Student: The target is the ThiamineS protein from Hippea, with this sequence: MVKISFYTLFRLDLGIKDITLEIDKEISLEKLLLLAERKIGKKFTYKLIENGKLLNTAIVLVNGKNVHHLEGLKTLIKNGDKIDLFPPGGGG

The starting minibinder is: MRLEIDVHEFPFAGFTIVEVWVRDGDREVPVMYIMFKDGKYTINPFLDEVESIEDRDEVRRLLRDYTITVRVDGRLVRVPLALQ

A model of the two together, with the target as the first chain:
Amino acid sequence: MVKISFYTLFRLDLGIKDITLEIDKEISLEKLLLLAERKIGKKFTYKLIENGKLLNTAIVLVNGKNVHHLEGLKTLIKNGDKIDLFPPGGGG
Amino acid sequence: MRLEIDVHEFPFAGFTIVEVWVRDGDREVPVMYIMFKDGKYTINPFLDEVESIEDRDEVRRLLRDYTITVRVDGRLVRVPLALQ
């Protein structure tokens, strides 16, 4: 199974700390996040993705590694992986 | 009302994130996070974006005088939390 953890404004907005998903085979990070929205019943990917691209200010970690240094939204996710999601920094 | 601090270390990504929350009675709402990377830190506030906060001026006053100390890479780093 895959564990996805939500931090700061994501945790508040979604009302959850984390979820787990079972996947049949390796899938892209983008597809995994869409499955997560379906399981939660709430949208959050619009805060991370714009026009099919991960926002440069988005912080998404796969097993503690920033996906901007991997394959971005195309990074393959398998059972046993951990995902950490932080919203982009806001204007203050 | 008081501040609560949660520290998350991500050594493989090369940064530490510090969440700053405000507890007001039974409610706990996040107001900023701080990223420590490459010997520097960035404050990412979202106080004005949290709709559930009833008294933002009180939170700003609380932050005005608050400084946290975080151990990063074996070093203590002081971070004033005051927002404009």
């Amino acid at each position: 199974m895959v564990k996805i953890s939500f931090y700061t404004l994501f945790r508040l907005d979604l009302g959850i700390k984390d979820i787990t998903l079972e996947i049949d085979k390796e899938i892209s990070l983008e597809k995994l996040l869409l499955l997560a929205e379906r399981k939660i019943g709430k949208k959050f990917t619009y805060k991370l993705i714009e026009n099919g691209k991960l926002l440069n200010t988005a912080i998404v970690l796969v097993n503690g590694k920033n996906v901007h240094h991997l394959e971005g939204l195309k990074t393959l996710i398998k059972n046993g992986d951990k995902i950490d999601l932080f919203p982009p920094g806001g204007g203050g | 009302m008081r501040l609560e601090i949660d520290v998350h270390e991500f050594p493989f990504a090369g940064f530490t994130i510090v969440e700053v929350w405000v507890r007001d009675g039974d409610r706990e709402v996040p107001v900023m996070y701080i990223m420590f990377k490459d010997g520097k830190y960035t404050i990412n506030p979202f106080l004005d974006e949290v709709e559930s906060i009833e008294d933002r001026d009180e939170v700003r006053r609380l932050l005005r005088d608050y400084t946290i100390t975080v151990r990063v890479d074996g070093r203590l780093v002081r971070v004033p939390l005051a927002l404009q």

Tutor: All the structures and binding effects we discuss come from computation, not measurement.

Student: What does I17L, on the binder's second strand, do?

Tutor: It is predicted to stabilize the complex. I17 packs against the target's F86, while L17 also reaches Y7 and T8. The pose shifts: binder F10, A13 and F15 gain contacts with target Y7, L61 and F86 respectively, while binder E19, P30 and M35 give up some packing. Leucine branches farther from the backbone, which may suit this patch better. This candidate becomes the current lead.

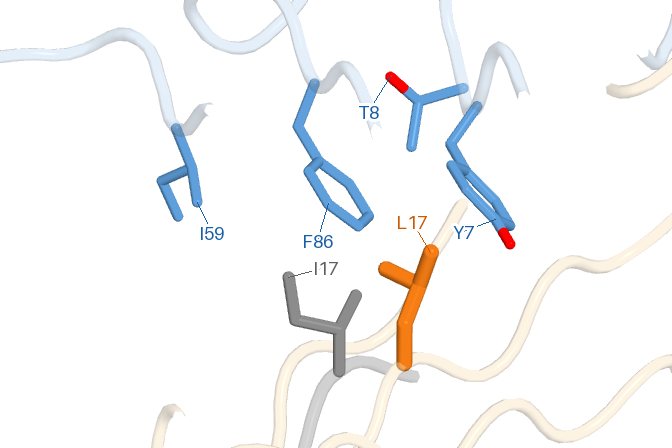
Binder mutation I17L beside target Y7, T8, I59 and F86, with the old side chain gray, the new one orange and target residues blue. Dashes in these pictures mark polar contacts in a single prediction; only those that persist from model to model count as bonds in the text.

Student: How about F10H with E19R?

Tutor: Predicted affinity falls sharply. On the binder's first strand, F10 packs against target Y7, L61, D84 and F86. On its second, E19 hydrogen-bonds to the target's T8 backbone and forms a salt bridge with R11. The candidate has no reliable pose, but a more polar ring on a largely hydrophobic patch and an arginine facing another arginine could both be costly.

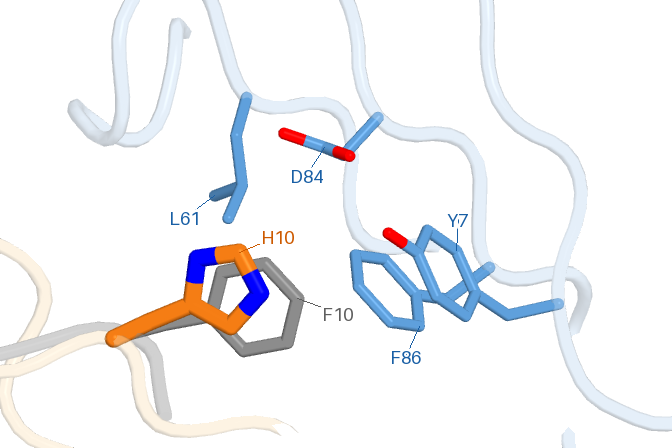
F10H overlaid on the earlier pose, with target Y7, L61, D84 and F86.

Student: And F46Y together with R56A?

Tutor: Predicted affinity is about the same, so the lead stays. The binder's loop residue F46 rests on target T8, L9 and L12, whereas Y46 keeps only L9. Binder position 56, in a helix, makes no lasting contact either way. Elsewhere, binder D6 gains a salt bridge to target R11 and E28 loses one to K17, so the changes may offset each other.

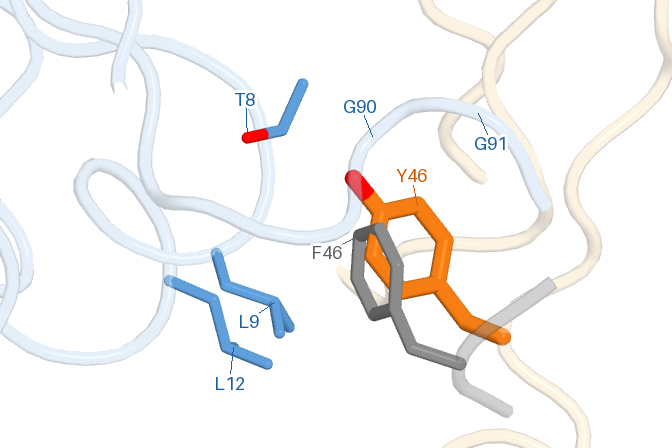
F46Y near target T8, L9, L12, G90 and G91.

Student: What happens with F10Y and W21V?

Tutor: The pair is predicted to destabilize the complex greatly. It adds a hydroxyl to the binder's F10 ring and removes the second-strand tryptophan that lies against target R11 and K17. The binding geometry becomes uncertain, and this candidate alone cannot separate the two effects.

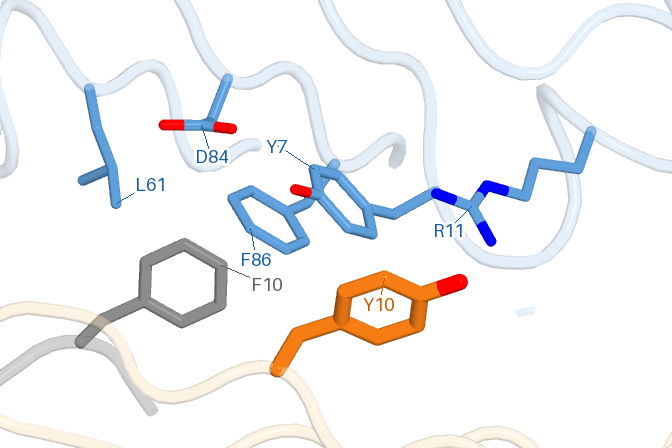
F10Y placed on the earlier pose, among target Y7, R11, L61, D84 and F86.

Student: What if the binder carries L17A?

Tutor: That is expected to reduce affinity. Of the leucine's target partners, Y7, T8 and F86, alanine retains only F86. The pose shifts, and binder F12 moves onto target L61, D84 and F86 as binder F10 leaves the first two. A methyl group seems too small to hold the earlier arrangement.

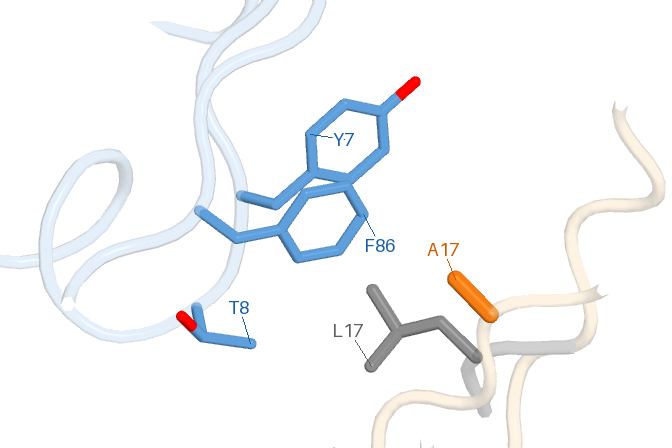
L17A with target Y7, T8 and F86.

Student: What about F10Y alone?

Tutor: Predicted affinity decreases, and the binder cannot be placed with confidence. The hydroxyl may fit poorly where phenylalanine meets target Y7, L61, D84 and F86. The drop is smaller than with W21V included, suggesting that losing the tryptophan adds a cost in that combination.

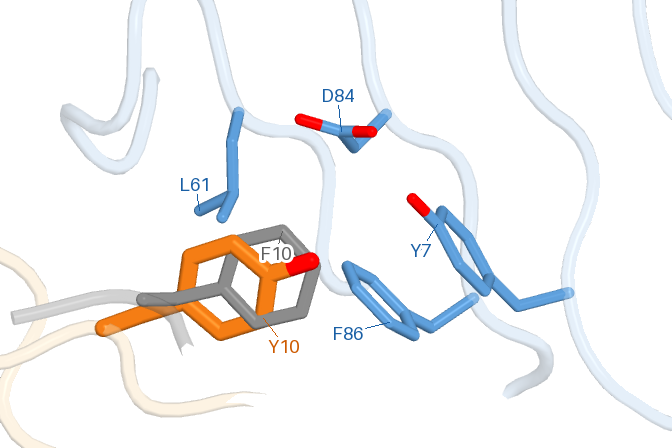
F10Y beside target Y7, L61, D84 and F86.

Student: How does A13V with F46A fare?

Tutor: Predicted affinity is much lower. In the lead, the binder's loop residue A13 touches target L61 and makes a backbone hydrogen bond with G64, while binder F46 covers target T8, L9 and L12. Valine might crowd the first site and alanine leave the second bare, but no dependable pose emerges to test either idea.

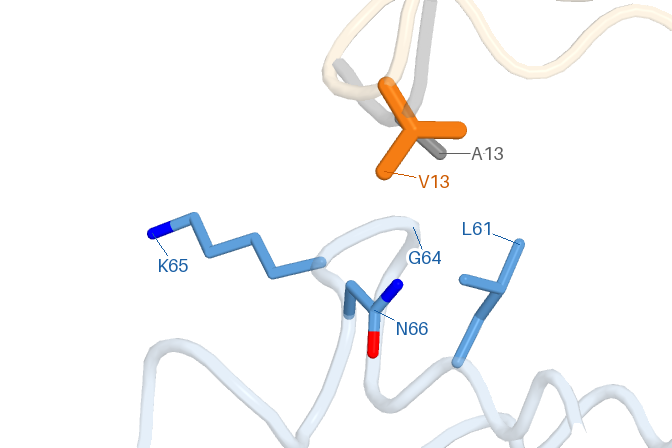
A13V near target L61, G64, K65 and N66.

Student: And L17F plus P30S?

Tutor: Together they are predicted to destabilize the complex, and the new contacts are unresolved. Phenylalanine may be too bulky for the leucine's place against target Y7, T8 and F86. Serine replaces a third-strand proline that packs against target R11 and L12. Either could be responsible.

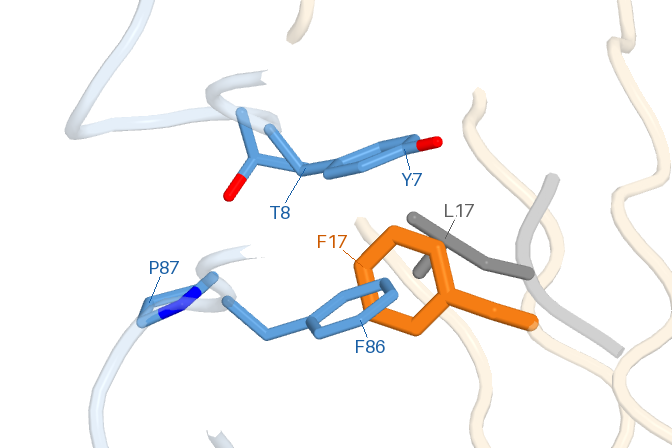
L17F with target Y7, T8, F86 and P87.

Student: What does P30R do by itself?

Tutor: It is expected to reduce affinity. The binder's compact proline sits against target R11 and L12, and arginine would bring a long, positive side chain close to R11. Repulsion or lost packing is plausible, though the pose is too uncertain to say.

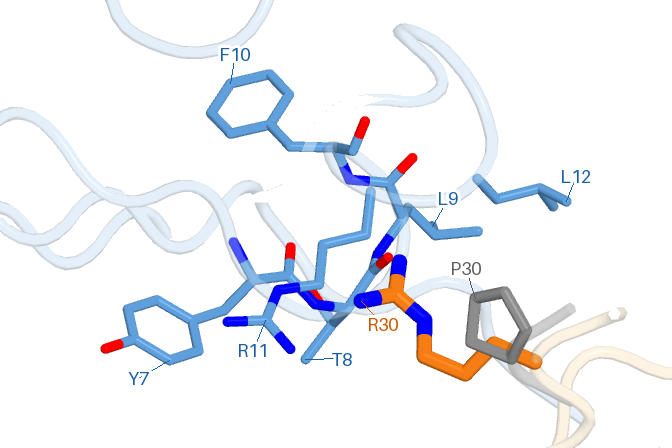
P30R superimposed on the earlier pose, beside target Y7 through L12.

Student: What about F12E with W21V?

Tutor: This pair is predicted to stabilize the complex substantially. The binder's loop residue F12 only grazes target G64 and K65, whereas E12 packs against K65. V21 gives up the tryptophan's packing on target R11 and K17, just brushing R11. Binder D6 and E28 now form salt bridges with R11, with E28 leaving K17. A polar residue may suit the lysine's surroundings, and the smaller valine may free R11 for acidic partners, though neither mutation is isolated. Both carry forward into the new lead.

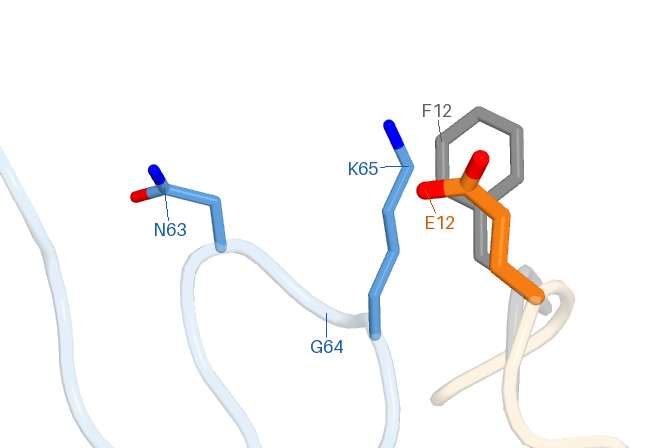
F12E next to target N63, G64 and K65.

Student: How do A13P and F46P affect it?

Tutor: Predicted affinity drops steeply, with no trustworthy pose. Binder A13 normally rests on target L61, and binder F46 on target T8, L9 and L12. Prolines could distort both loops, and the aromatic ring at 46 is lost as well.

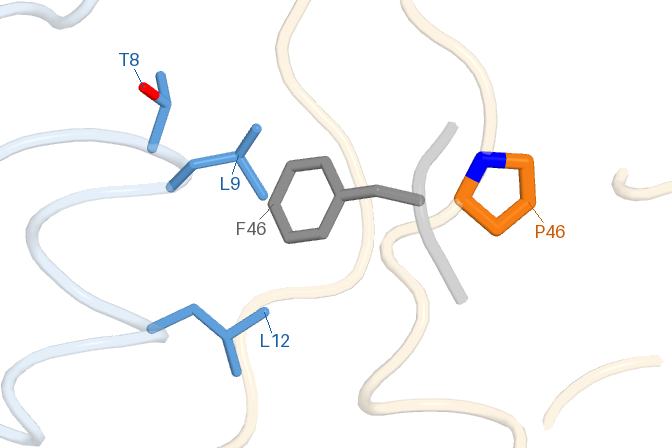
F46P laid onto the earlier pose, with target T8, L9 and L12.

Student: And F10I combined with T42V?

Tutor: They are expected to reduce affinity greatly, leaving the binder's placement unclear. Isoleucine is hydrophobic but lacks the flat ring that spans target Y7, L61, D84 and F86. Binder T42, on the fourth strand, has no persistent target contact, so I suspect F10I, although T42V could affect the fold.

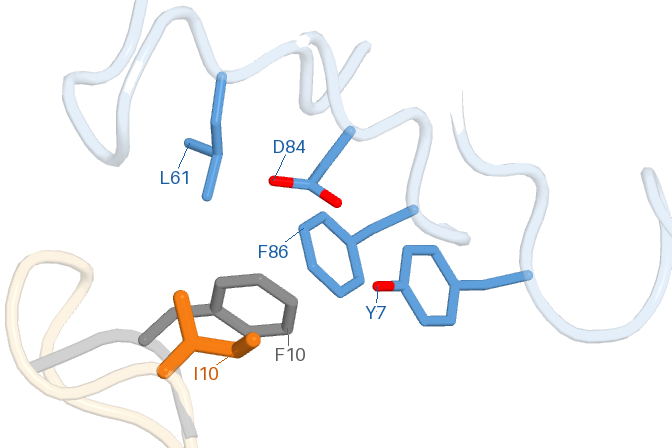
F10I among target Y7, L61, D84 and F86.

Student: What does L17S do?

Tutor: Predicted affinity is far lower. Serine keeps target F86 but loses Y7 and T8, and a new contact between binder Y33 and target G90 evidently does not compensate. As with alanine, a short side chain probably leaves this site underfilled, and serine is polar besides.

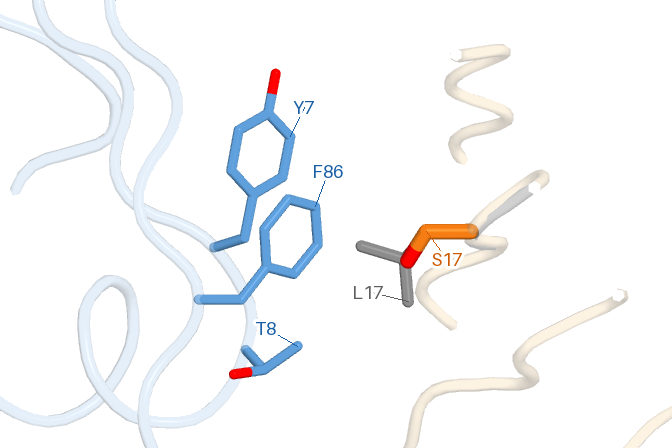
L17S beside target Y7, T8 and F86.

Student: What about E12Q and E19Q, which remove two negative charges?

Tutor: Predicted affinity is essentially unchanged, and the lead is kept. Binder Q12 still packs against target K65. Binder Q19 retains the packing on target Y7 and the hydrogen bond to the T8 backbone, but loses the salt bridge to R11. Meanwhile, binder E28 gains one to target K17. Shape and hydrogen bonding may matter more than charge at these two positions.

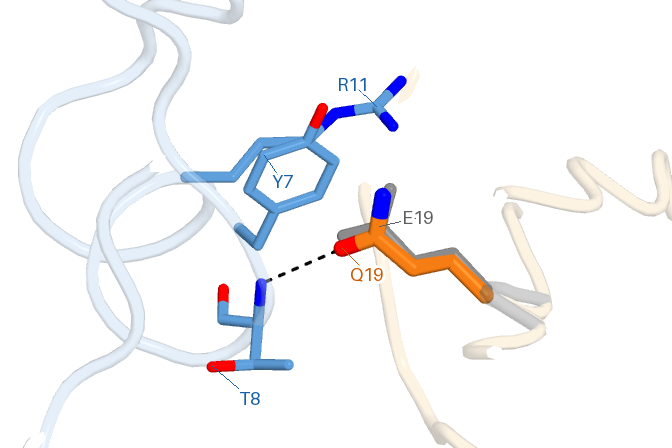
E19Q with target Y7, T8 and R11.

Student: And E12F with I43V?

Tutor: That combination is predicted to destabilize the complex severely, and it yields no convincing pose. It restores phenylalanine where glutamate meets target K65 and shortens binder I43, a fourth-strand residue with no regular target contact. This fits a preference for a polar residue at 12, but I43V may contribute.

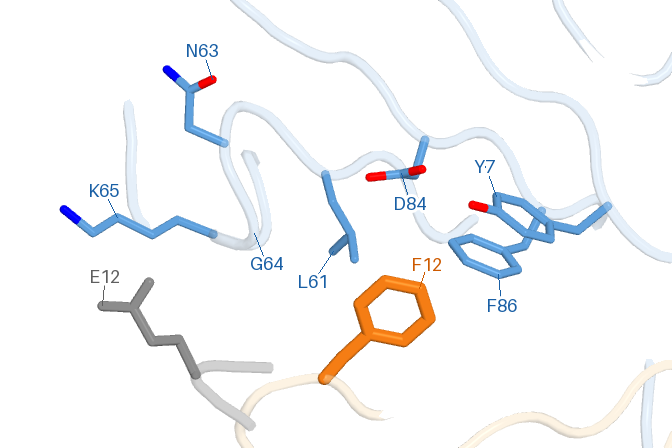
E12F overlaid on the earlier pose, near target L61, N63, G64, K65 and F86.

Student: How does E28Y with E49D turn out?

Tutor: Predicted affinity decreases. On the binder's third strand, Y28 loses the glutamate's salt bridge to target R11 and finds no stable contact instead. The binder's loop residue E49 only skims target L9 and L12, and D49 skims just L12. The missing salt bridge seems the likelier cause.

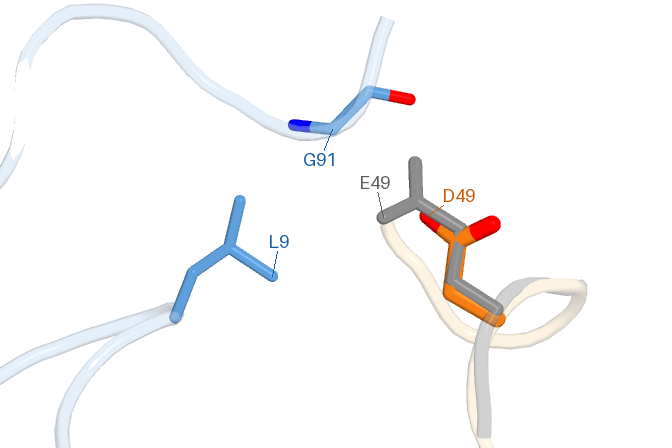
E49D near target L9 and G91.

Student: What happens with D6E and Y66T?

Tutor: They are expected to enhance affinity. On the binder's first strand, D6 forms a salt bridge with target R11, while E6 pairs with both R11 and K17, probably thanks to its extra methylene. Binder Y33 also picks up target G90. Position 66, on the binder's fifth strand, has no sustained contact before or after, though an indirect effect is possible. The lead now includes both mutations.

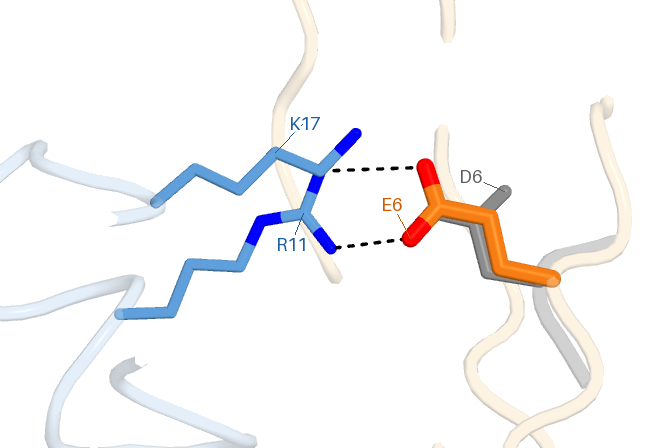
D6E with target R11 and K17.

Student: And E19Q paired with P30E?

Tutor: Predicted affinity is much lower. Binder Q19 keeps its hydrogen bond to the target's T8 backbone but loses Y7 and R11. Binder E30 makes only glancing contact with target T8 and R11, where proline packs against R11 and L12. Binder E28 also switches from target R11 to K17. Since E19Q is tolerated alongside E12Q, suspicion falls on P30E. With arginine also unfavorable at 30, lost proline packing explains more than charge does.

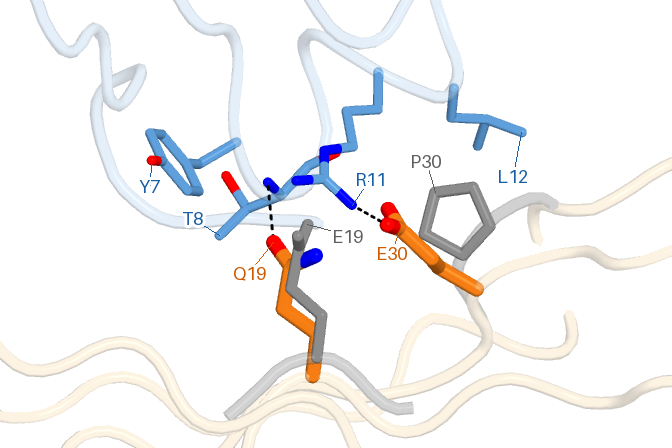
E19Q and P30E beside target Y7, T8, R11 and L12.

Student: What does E49M do?

Tutor: It leaves predicted affinity about where it is. Methionine packs against target L9, where glutamate only brushes L9 and L12, and binder Y33 gains a hydrogen bond to the target's G89 backbone. The contacts do not explain why this brings no gain, and the mutation is not kept.

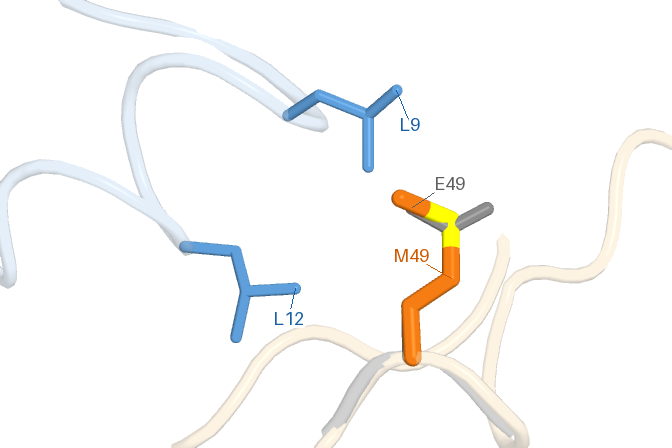
E49M near target L9 and L12.

Student: Which design is best overall?

Tutor: The one carrying D6E, F12E, I17L, W21V and Y66T, whose predicted affinity is much higher than the starting design's and whose modelled interface is confident. Its sequence is: MRLEIEVHEFPEAGFTLVEVVVRDGDREVPVMYIMFKDGKYTINPFLDEVESIEDRDEVRRLLRDTTITVRVDGRLVRVPLALQ

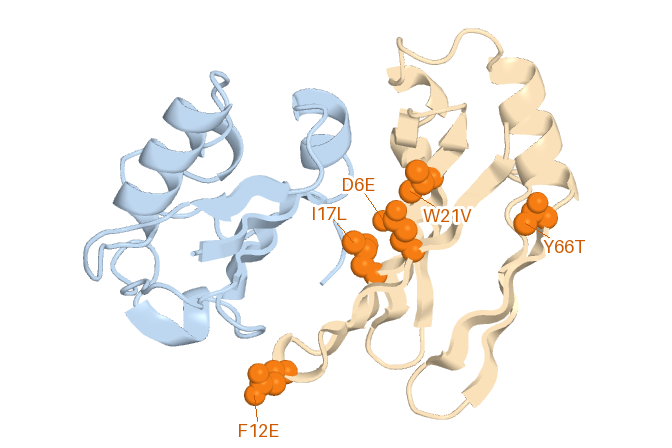
The final complex, with the target pale blue, the binder pale orange and side chains that differ from the start as orange spheres.

Student: So what does this target want from a binder?

Tutor: The predictions favor closely fitted hydrophobic side chains over the target's Y7, L61 and F86. That means phenylalanine at binder position 10 and leucine at 17, supported by H8, A13 and F15. Binder P30 and F46 cover the target's T8 to L12 stretch, although tyrosine appears tolerable at 46.

Around this core, they favor glutamates at binder positions 6 and 28 facing the target's basic R11 and K17, with valine at 21 accompanying that arrangement. Glutamate or glutamine appears to serve at binder position 12, against target K65, and at 19, which hydrogen-bonds to the target's T8 backbone.

They disfavor tyrosine at binder position 10, small residues at 17 and arginine at 30. With less certainty, because the mutations come in pairs, also avoid histidine or isoleucine at 10, phenylalanine at 12 or 17, arginine at 19, other replacements for P30, losing the acid at 28, and changing A13 while removing the ring at 46.